# Shaping a minibinder against nucleoside diphosphate kinase

The target was nucleoside diphosphate kinase from Equus.

Target sequence: MANVERTFIAIKPDGVQRSLVGEIIKRFEQKGFRLVAMKLLQASEDLLKQHYVDLKDRPFFPGLVKYMHSGPIVAMVWEGLNVVKTGRVMLGETNPADSKPGTIRGDFCIQVGRNIIHGSDSVKSAEKEISLWFKPEELVDYKSCAFDWIYE

Starting binder sequence: SPDDRRPGESFAEWIARLKERMMQESVEYIARTIIAKGQTLEQYRKLGPHEMAVDAIGYDEDELFRRVDRRLRALQ

Computed backbone of the complex, before any changes:
């Protein structure tokens, strides 16, 4: 398993409005993942339509785009060994009531309709999402001084 | 657009209205898919074609399928 695997993490408008951005970043840093890119943005409807393209023929699609367009999002790229799977575990379950304490949703969410965060569900999806949300020059290539303390 | 926030509508009211409409559309879509494919609700739910949408929208899956079941009974 390569330690250069990357995932896309997006803090949804409700997570941003609740001022949870710093706590979420802290959890990924404390786990030992490397931040590769981050931006606060008002995602355009076109960007959101492409992000959700697999759902484009569903009747709820326009509403989903409107919902995600309703406020600013924090988009992030994190790197590390098994970051896609581990990132999903750190998020918790879609329904916060099913999420274990210690996960982001388990600690910070009550209702499923306010689940605050998105994470890529596979390496393939992560690659697509990263390339959609970030230009290549927005991805920062640096070596963490902590690398040898995290990996054998 | 009927999905746009209306004058005098609070943010909370708007999001609640938008999510309820999305829930109703999801229920209708799933119910009609189940009928068209000749499935049971349990077969559809086990295969999981709804899961990507549920996570993206943030629905209670149990509530979604309670409503699907009610809709199926009304359509049959």
């Amino acid at each position: 398993m390569a330690n250069v695997e990357r995932t896309f993490i997006a803090i949804k408008p409700d997570g941003v409005q609740r001022s949870l951005v710093g706590e979420i970043i802290k959890r990924f840093e404390q786990k030992g993942f490397r931040l590769v890119a981050m931006k606060l943005l008002q995602a355009s409807e076109d960007l959101l339509k492409q992000h959700y393209v697999d759902l484009k023929d569903r009747p709820f699609f326009p509403g989903l785009v409107k919902y995600m367009h309703s406020g600013p999002i924090v988009a992030m790229v994190w790197e590390g060994l098994n970051v896609v799977k581990t990132g999903r575990v750190m998020l918790g379950e879609t329904n916060p009531a099913d999420s274990k304490p210690g996960t982001i949703r388990g600690d910070f969410c009550i209702q499923v309709g306010r689940n605050i965060i998105h994470g890529s569900d596979s390496v393939k999806s992560a690659e697509k999402e990263i390339s959609l949300w970030f230009k290549p020059e927005e991805l920062v290539d640096y070596k963490s001084c902590a690398f040898d303390w995290i990996y054998e | 657009s009927p999905d746009d926030r209306r004058p005098g509508e609070s943010f909370a009211e708007w999001i609640a209205r938008l999510k309820e409409r999305m829930m109703q559309e999801s229920v209708e879509y799933i119910a009609r898919t189940i009928i068209a494919k000749g499935q049971t609700l349990e077969q559809y739910r086990k295969l999981g074609p709804h899961e990507m949408a549920v996570d993206a929208i943030g629905y209670d899956e149990d509530e979604l399928f309670r409503r699907v079941d009610r809709r199926l009974r009304a359509l049959q």

All structures and binding changes described here were predicted by computation, not observed in experiments.

## The surface around the target's Phe60 and the neighbouring polar sites

K19R/I57M was compared with the starting design, and the predicted advantage went to the starting design. In that design, Lys19 of the binder's first helix lay against the target's Tyr67 and hydrogen-bonded to it and to the Gly113 backbone. Ile57, in the third helix, rested on the target's Phe60. The variant could not be placed reliably on the target, so neither swap could be singled out, and both were dropped.

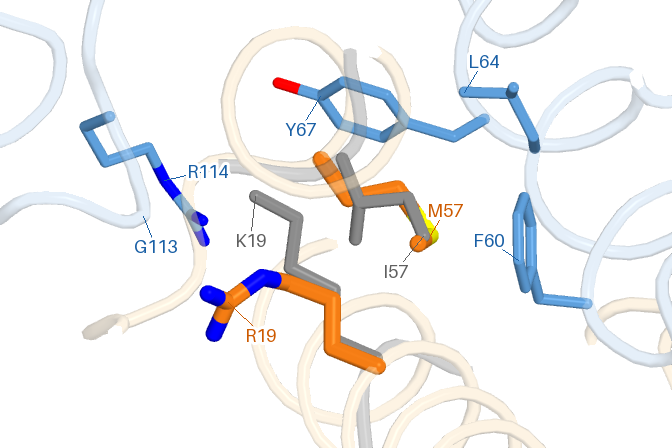
K19R/I57M near the target's Phe60, Tyr67, Gly113 and Arg114, with old side chains in gray, new ones in orange and target residues in blue. Throughout, dashed lines are the polar contacts of just the one model drawn; a bond that most other predictions lack is treated as absent in the text.

The predicted effect of S26E on affinity was beneficial. Ser26, in the binder's first helix, had only grazed the target's Phe60. Glutamate lay against that ring and formed a salt bridge with the target's Arg58, probably because it combines a nonpolar stem with a charged tip. Elsewhere, the binder's Glu51 gained a hydrogen bond to the target's Thr94, while Lys19 lost its bond to Tyr67. This variant became the best design so far.

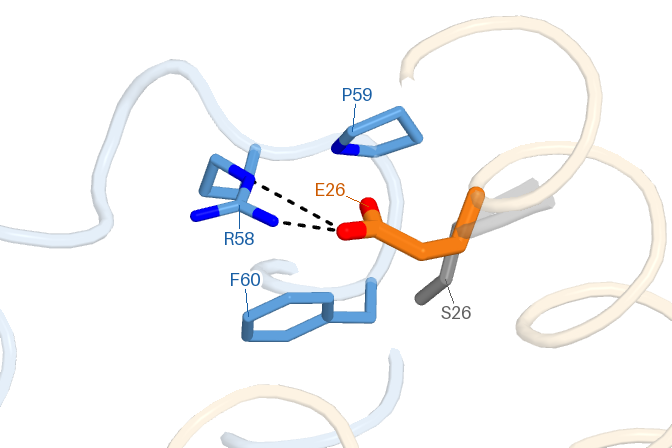
S26E beside the target's Arg58, Pro59 and Phe60.

With D55E, the binder was predicted to grip the target far worse. Asp55, in the third helix, had formed a salt bridge with the target's Lys12, touched Thr94 and hydrogen-bonded to Asn115. Glutamate kept the charge but added a methylene group, and no dependable binding arrangement emerged. The extra length may have disturbed these polar contacts in this particular design, and Asp55 stayed.

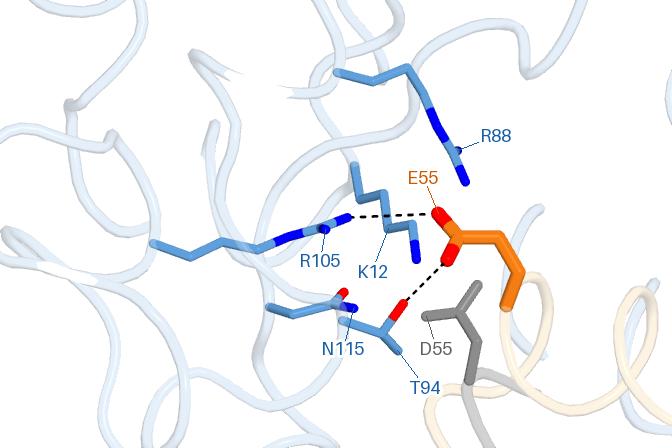
D55E among the target's Lys12, Arg88, Thr94, Arg105 and Asn115.

In the model, E26Q/E51L looked like a large downgrade. The binder's Glu26 had paired with the target's Arg58, and Glu51, in the third helix, had engaged Arg88 and Thr94. Neither glutamine nor leucine can form a salt bridge, which may explain why the complex became uncertain. The share due to each swap was unknown, and both were discarded.

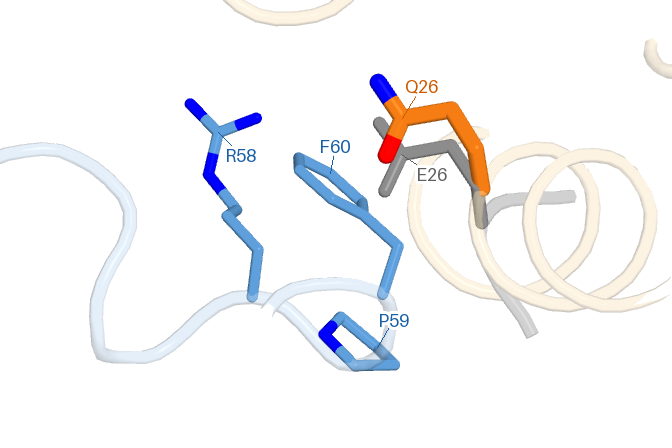
E26Q beside the target's Arg58, Pro59 and Phe60.

Carrying Y29Q/M52L, the binder was expected to bind much more weakly than the best design so far. Tyr29, in the first helix, had covered the target's Arg58 and Pro59, while Met52, in the third, touched Leu55. Glutamine lacks a broad aromatic face, and leucine is shorter and more branched than methionine. Either could have mattered, but there was no trustworthy complex to inspect, and neither was kept.

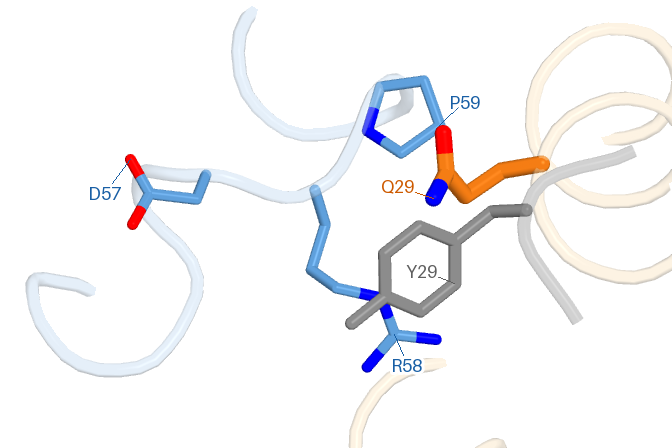
Y29Q beside the target's Asp57, Arg58 and Pro59.

L18F/E26D lost to the best design so far by a wide predicted margin. Leu18, in the binder's first helix, had sat against the target's Gly63, where a phenyl ring might crowd the target's backbone. Aspartate at position 26 kept the negative charge but had less reach toward the target's Arg58. The variant had no well-defined placement to confirm either idea and was set aside.

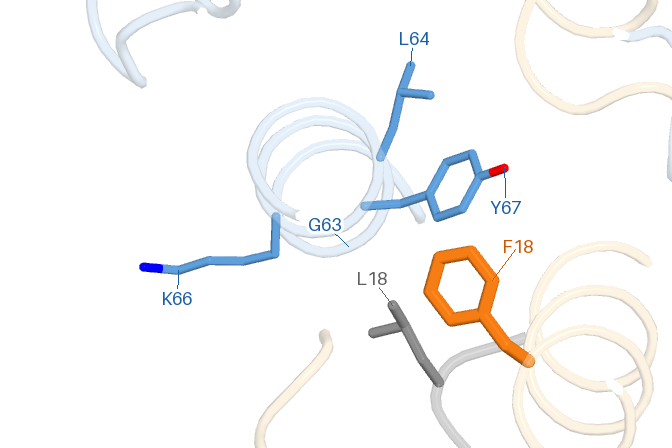
L18F near the target's Gly63, Leu64, Lys66 and Tyr67.

The computed effect of E26D/I57F on affinity was strongly detrimental. Both original binder residues had touched the target's Phe60, and the swaps shortened one while enlarging the other. Again the model could not settle on a complex, and the pair was dropped. The shared E26D swap cast suspicion on aspartate, although its partners could also have been responsible.

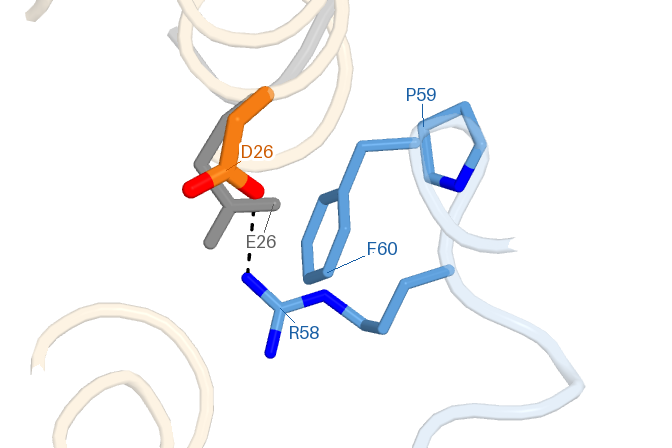
E26D beside the target's Arg58, Pro59 and Phe60.

## The rim: the target's Ser70, Asp54 and Val112

With F11W/M52K, the binder was predicted to hold the target more tightly. Phe11, in the first helix, had hardly reached the target's Ser70, whereas tryptophan, larger and equipped with a ring NH, lay against it and formed a hydrogen bond. Lysine at position 52 exchanged methionine's contact with the target's Leu55 for a salt bridge with Asp54. The binder's Asp55 also took over from Glu51 in pairing with the target's Arg88. This comparison could not divide the credit, and both swaps were carried forward.

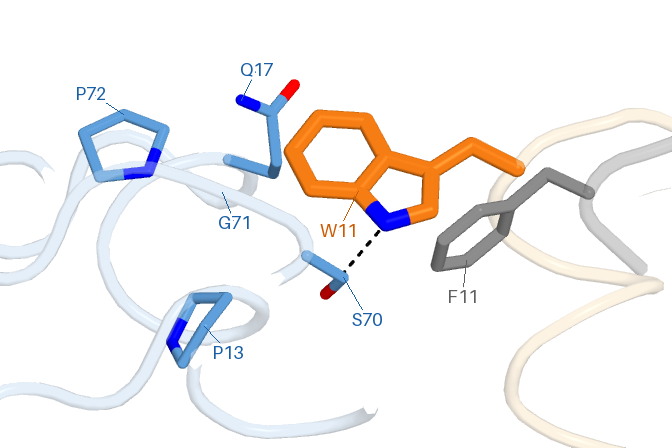
F11W near the target's Pro13, Gln17, Ser70, Gly71 and Pro72.

Modelling I15Q suggested a downgrade. Ile15, in the binder's first helix, had leaned on the target's Tyr67. Glutamine kept that contact and added a hydrogen bond to Arg114, so the contacts alone did not explain the loss. Perhaps a nonpolar side chain suited the ring better, and the new bond did not repay the cost of shedding water. Ile15 was retained.

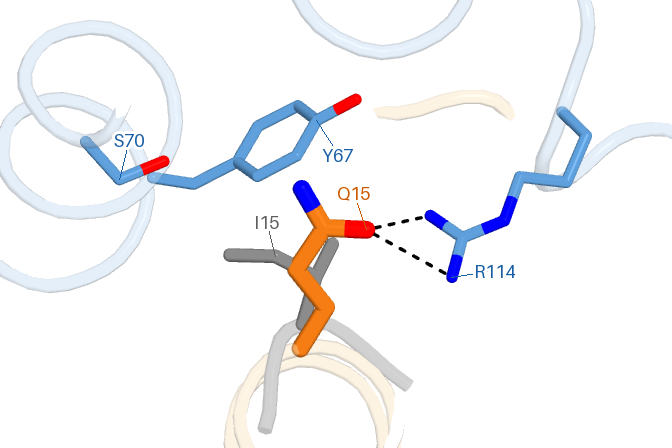
I15Q near the target's Tyr67, Ser70 and Arg114.

Carrying Y59F, the binder was expected to bind better than the best design so far. Tyr59, in a loop after the third helix, had only brushed the target's Thr94 and Val112. Phenylalanine, which lacks the hydroxyl group, still just skimmed Val112. No new contact accounted for the gain, but the variant became the best design so far.

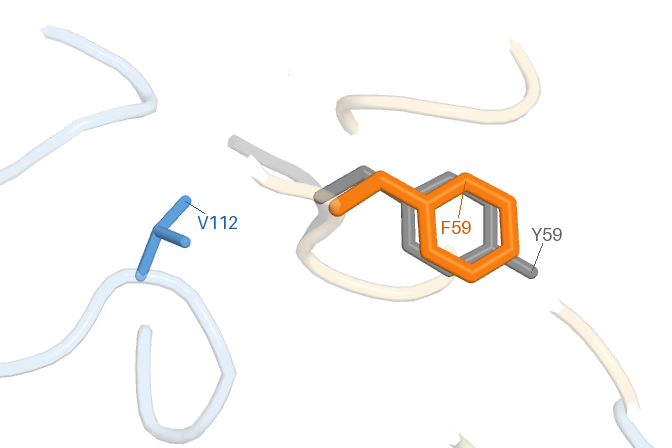
Y59F beside the target's Val112.

Between D60L and the best design so far, predicted binding favored the existing design. The binder's loop residue Asp60 had scarcely met the target's Val112, while leucine made contact with both Val112 and Asn95. However, the binder's Asp55 lost its salt bridge to Arg88, Leu18 left Lys66, and Trp11 shifted toward Tyr67 and Arg114. These rearrangements may have outweighed the local gain, and Asp60 stayed.

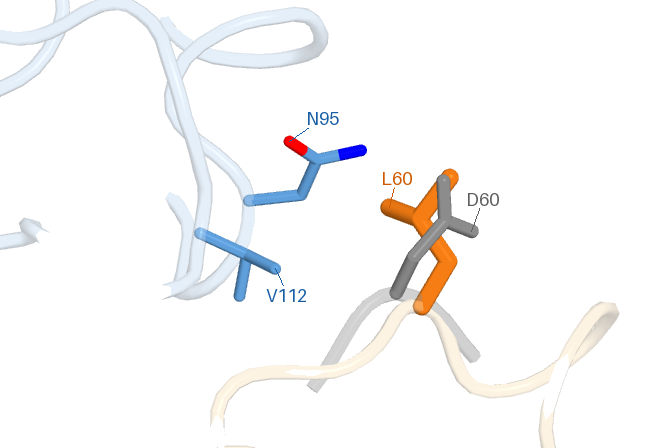
D60L beside the target's Asn95 and Val112.

The expected effect of K52I on affinity was severely detrimental. The binder's Lys52 gave up its salt bridge with the target's Asp54, and isoleucine touched Leu55 instead. Nonpolar contact seemed a poor substitute for the charge pair, and a side chain branched so near the backbone may also have suited the helix less well. Lysine was kept.

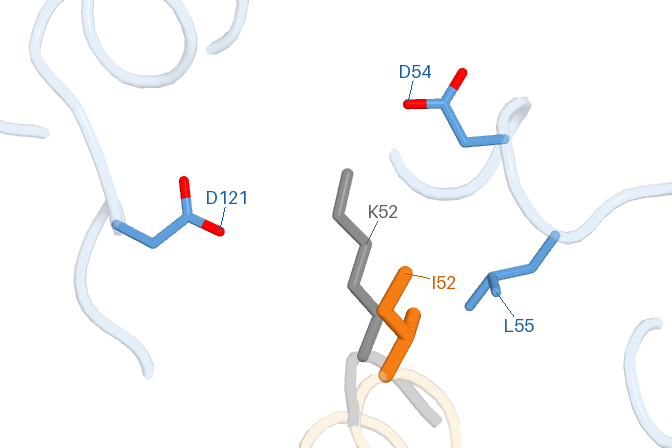
K52I near the target's Asp54, Leu55 and Asp121.

## The central patch and its charged borders

With D4S/M22I/E26D, the binder's predicted grip was far weaker. Asp4, in the binder's opening loop, had formed a salt bridge with the target's Lys66. Met22, in the first helix, had spanned Phe60, Gly63 and Leu64, and Glu26 had paired with Arg58. The swaps removed a charge and shortened the other side chains, and no credible complex remained to show which mattered most. All were discarded.

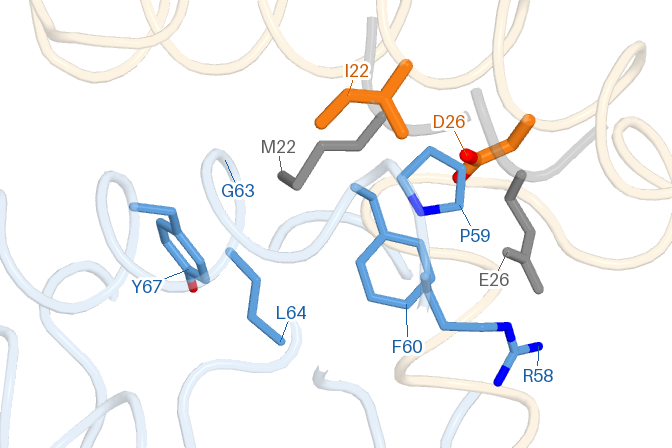
M22I and E26D, with the variant laid onto the earlier design's pose, near the target's Arg58, Pro59, Phe60, Gly63, Leu64 and Tyr67.

In the calculations, Q43E/D55E/I57V looked like an upgrade. Position 43, in the binder's second helix, had no lasting contact with the target before or after. Glu55 kept the salt bridge to the target's Arg88 and a backbone hydrogen bond to Lys12, but lost Asp55's links to Arg105 and Asn115. Val57, though smaller than isoleucine, touched Leu64 as well as Phe60, and the binder's Phe59 now reached Phe60 too.

D55E alone had fared very badly in an earlier design, so its effect appeared to depend on its surroundings. The smaller valine may have let the third helix settle differently, but no swap was isolated here. All three were carried forward.

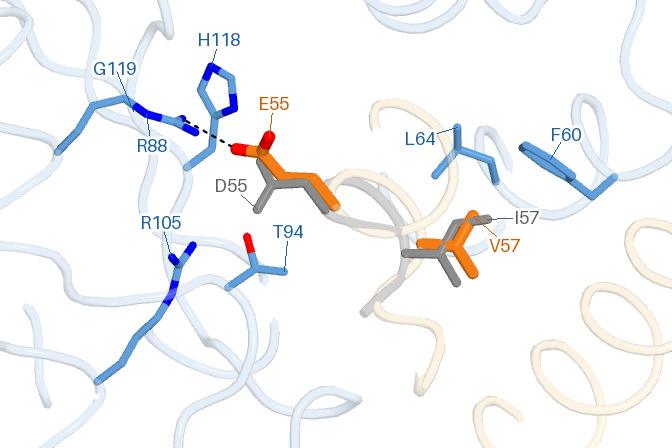
D55E and I57V near the target's Phe60, Leu64, Arg88, Thr94, Arg105, His118 and Gly119.

Carrying Y29E, the binder was predicted to bind less well than the best design so far. The binder's Tyr29 had lain across the target's Arg58 and Pro59. Glutamate touched only Pro59 and formed no salt bridge with the arginine, which also lost its hydrogen bond to the backbone of the binder's Pro49. The ring appeared more useful here than another negative charge, and it was retained.

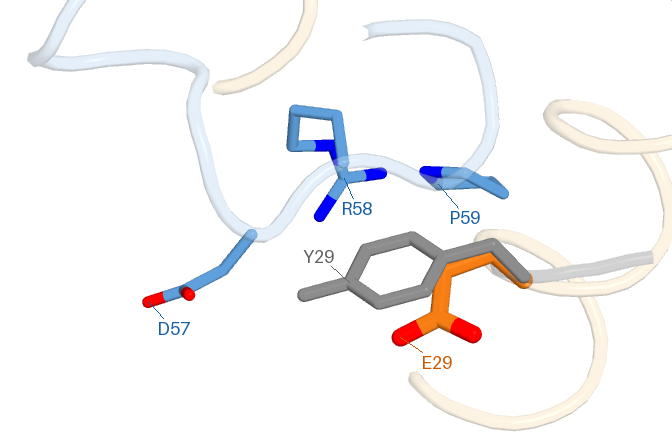
Y29E beside the target's Asp57, Arg58 and Pro59.

Set against E26M, the best design so far held a large predicted advantage. Methionine preserved the contact with the target's Phe60 but could not make Glu26's salt bridge with Arg58. That arginine gained a hydrogen bond from the binder's Tyr29 and lost the one to Pro49. As a single swap, this was good evidence that the charged tip mattered, and Glu26 stayed.

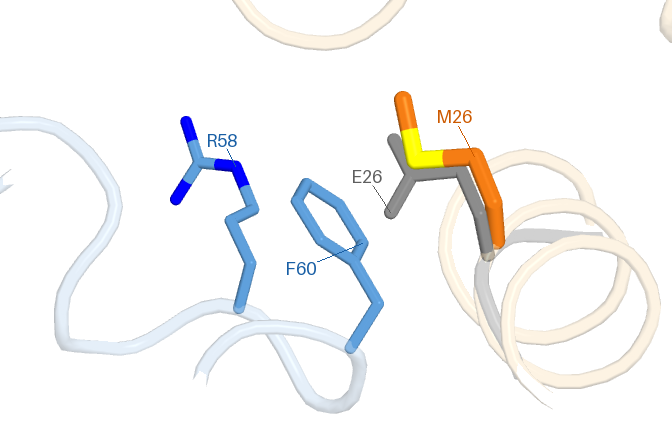
E26M beside the target's Arg58 and Phe60.

The modelled effect of K52M on affinity was detrimental. Restoring the binder's original methionine replaced the salt bridge to the target's Asp54 with simple contact against Asp54 and Leu55. The binder's Glu55 also lost its backbone hydrogen bond to the target's Lys12. Together with K52I, this suggested that lysine contributed in its own right, and it was kept.

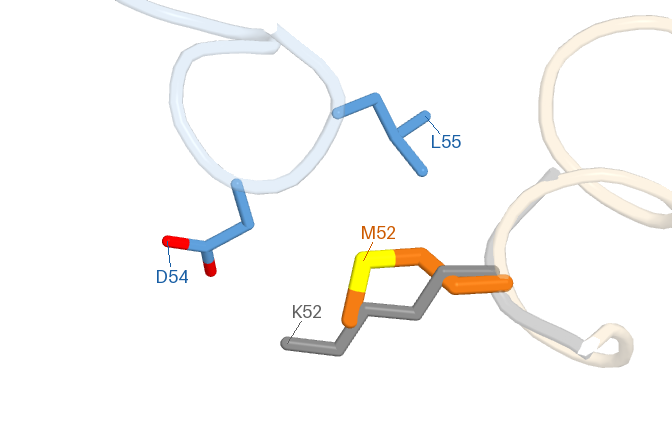
K52M beside the target's Asp54 and Leu55.

With M22H, the binder was expected to hold the target far less tightly. Histidine still touched the target's Phe60 and Gly63 but missed Leu64, which Met22 had reached. Nearby, the binder's Leu18 and Lys19 no longer lay against Tyr67, and Leu18 also left Lys66. A rigid, polar ring probably fitted this nonpolar patch less well than flexible methionine, and the swap was rejected.

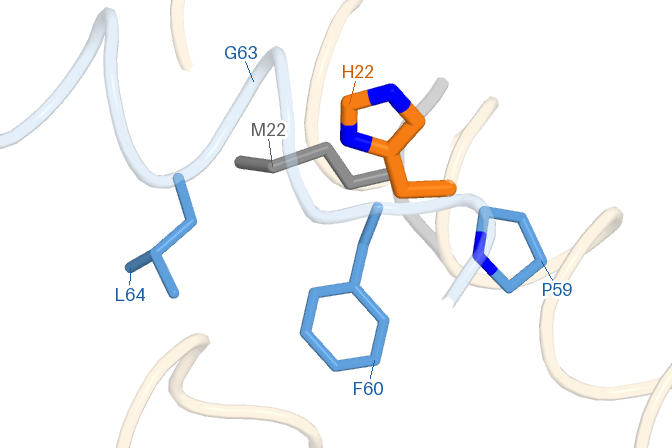
M22H near the target's Pro59, Phe60, Gly63 and Leu64.

## What the target wants from a binder

The best design overall came from the Q43E/D55E/I57V variant and carried F11W/S26E/Q43E/M52K/D55E/I57V/Y59F relative to the start. It was predicted to bind far better than the starting design, with a confidently modelled interface.

Final binder sequence: SPDDRRPGESWAEWIARLKERMMQEEVEYIARTIIAKGQTLEEYRKLGPHEKAVEAVGFDEDELFRRVDRRLRALQ

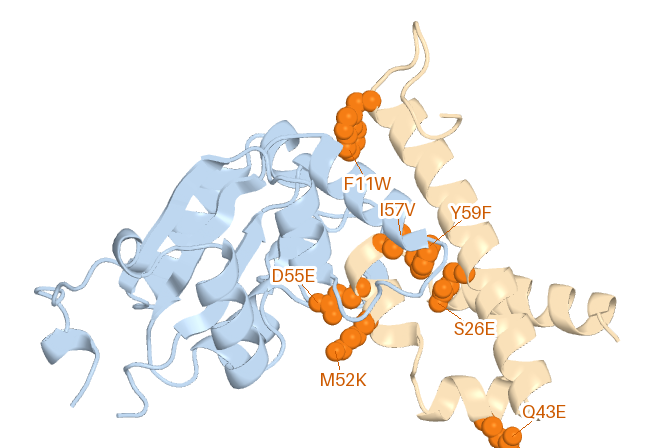
The whole final complex, with the target in pale blue, the binder in pale orange and side chains that differ from the start as orange spheres.

The predictions favored a nonpolar centre, in which the binder's Met22, Ala53, Ala56, Val57 and Phe59 together covered the target's Phe60 and Leu64. The binder's Ile15, Leu18 and Lys19 extended this surface over the target's Tyr67. Aromatic side chains suited the edges, with the binder's Trp11 at the target's Ser70 and Tyr29 across Arg58 and Pro59.

Around that centre, the predictions favored complementary charges. The best supported were the binder's Glu26 against the target's Arg58 and Lys52 against Asp54. The binder's Asp4 also paired with Lys66, and an acidic residue at position 55 faced Arg88, with the better length apparently depending on the rest of the design.

The predictions argued against uncharged replacements at binder positions 26 and 52, histidine at 22, glutamine at 15, glutamate at 29 and leucine at 60. Aspartate at 26 and phenylalanine at 18 or 57 also fared badly, though only in combinations. An added local contact was no guarantee of better predicted binding, and a side chain was best judged by how the whole interface responded.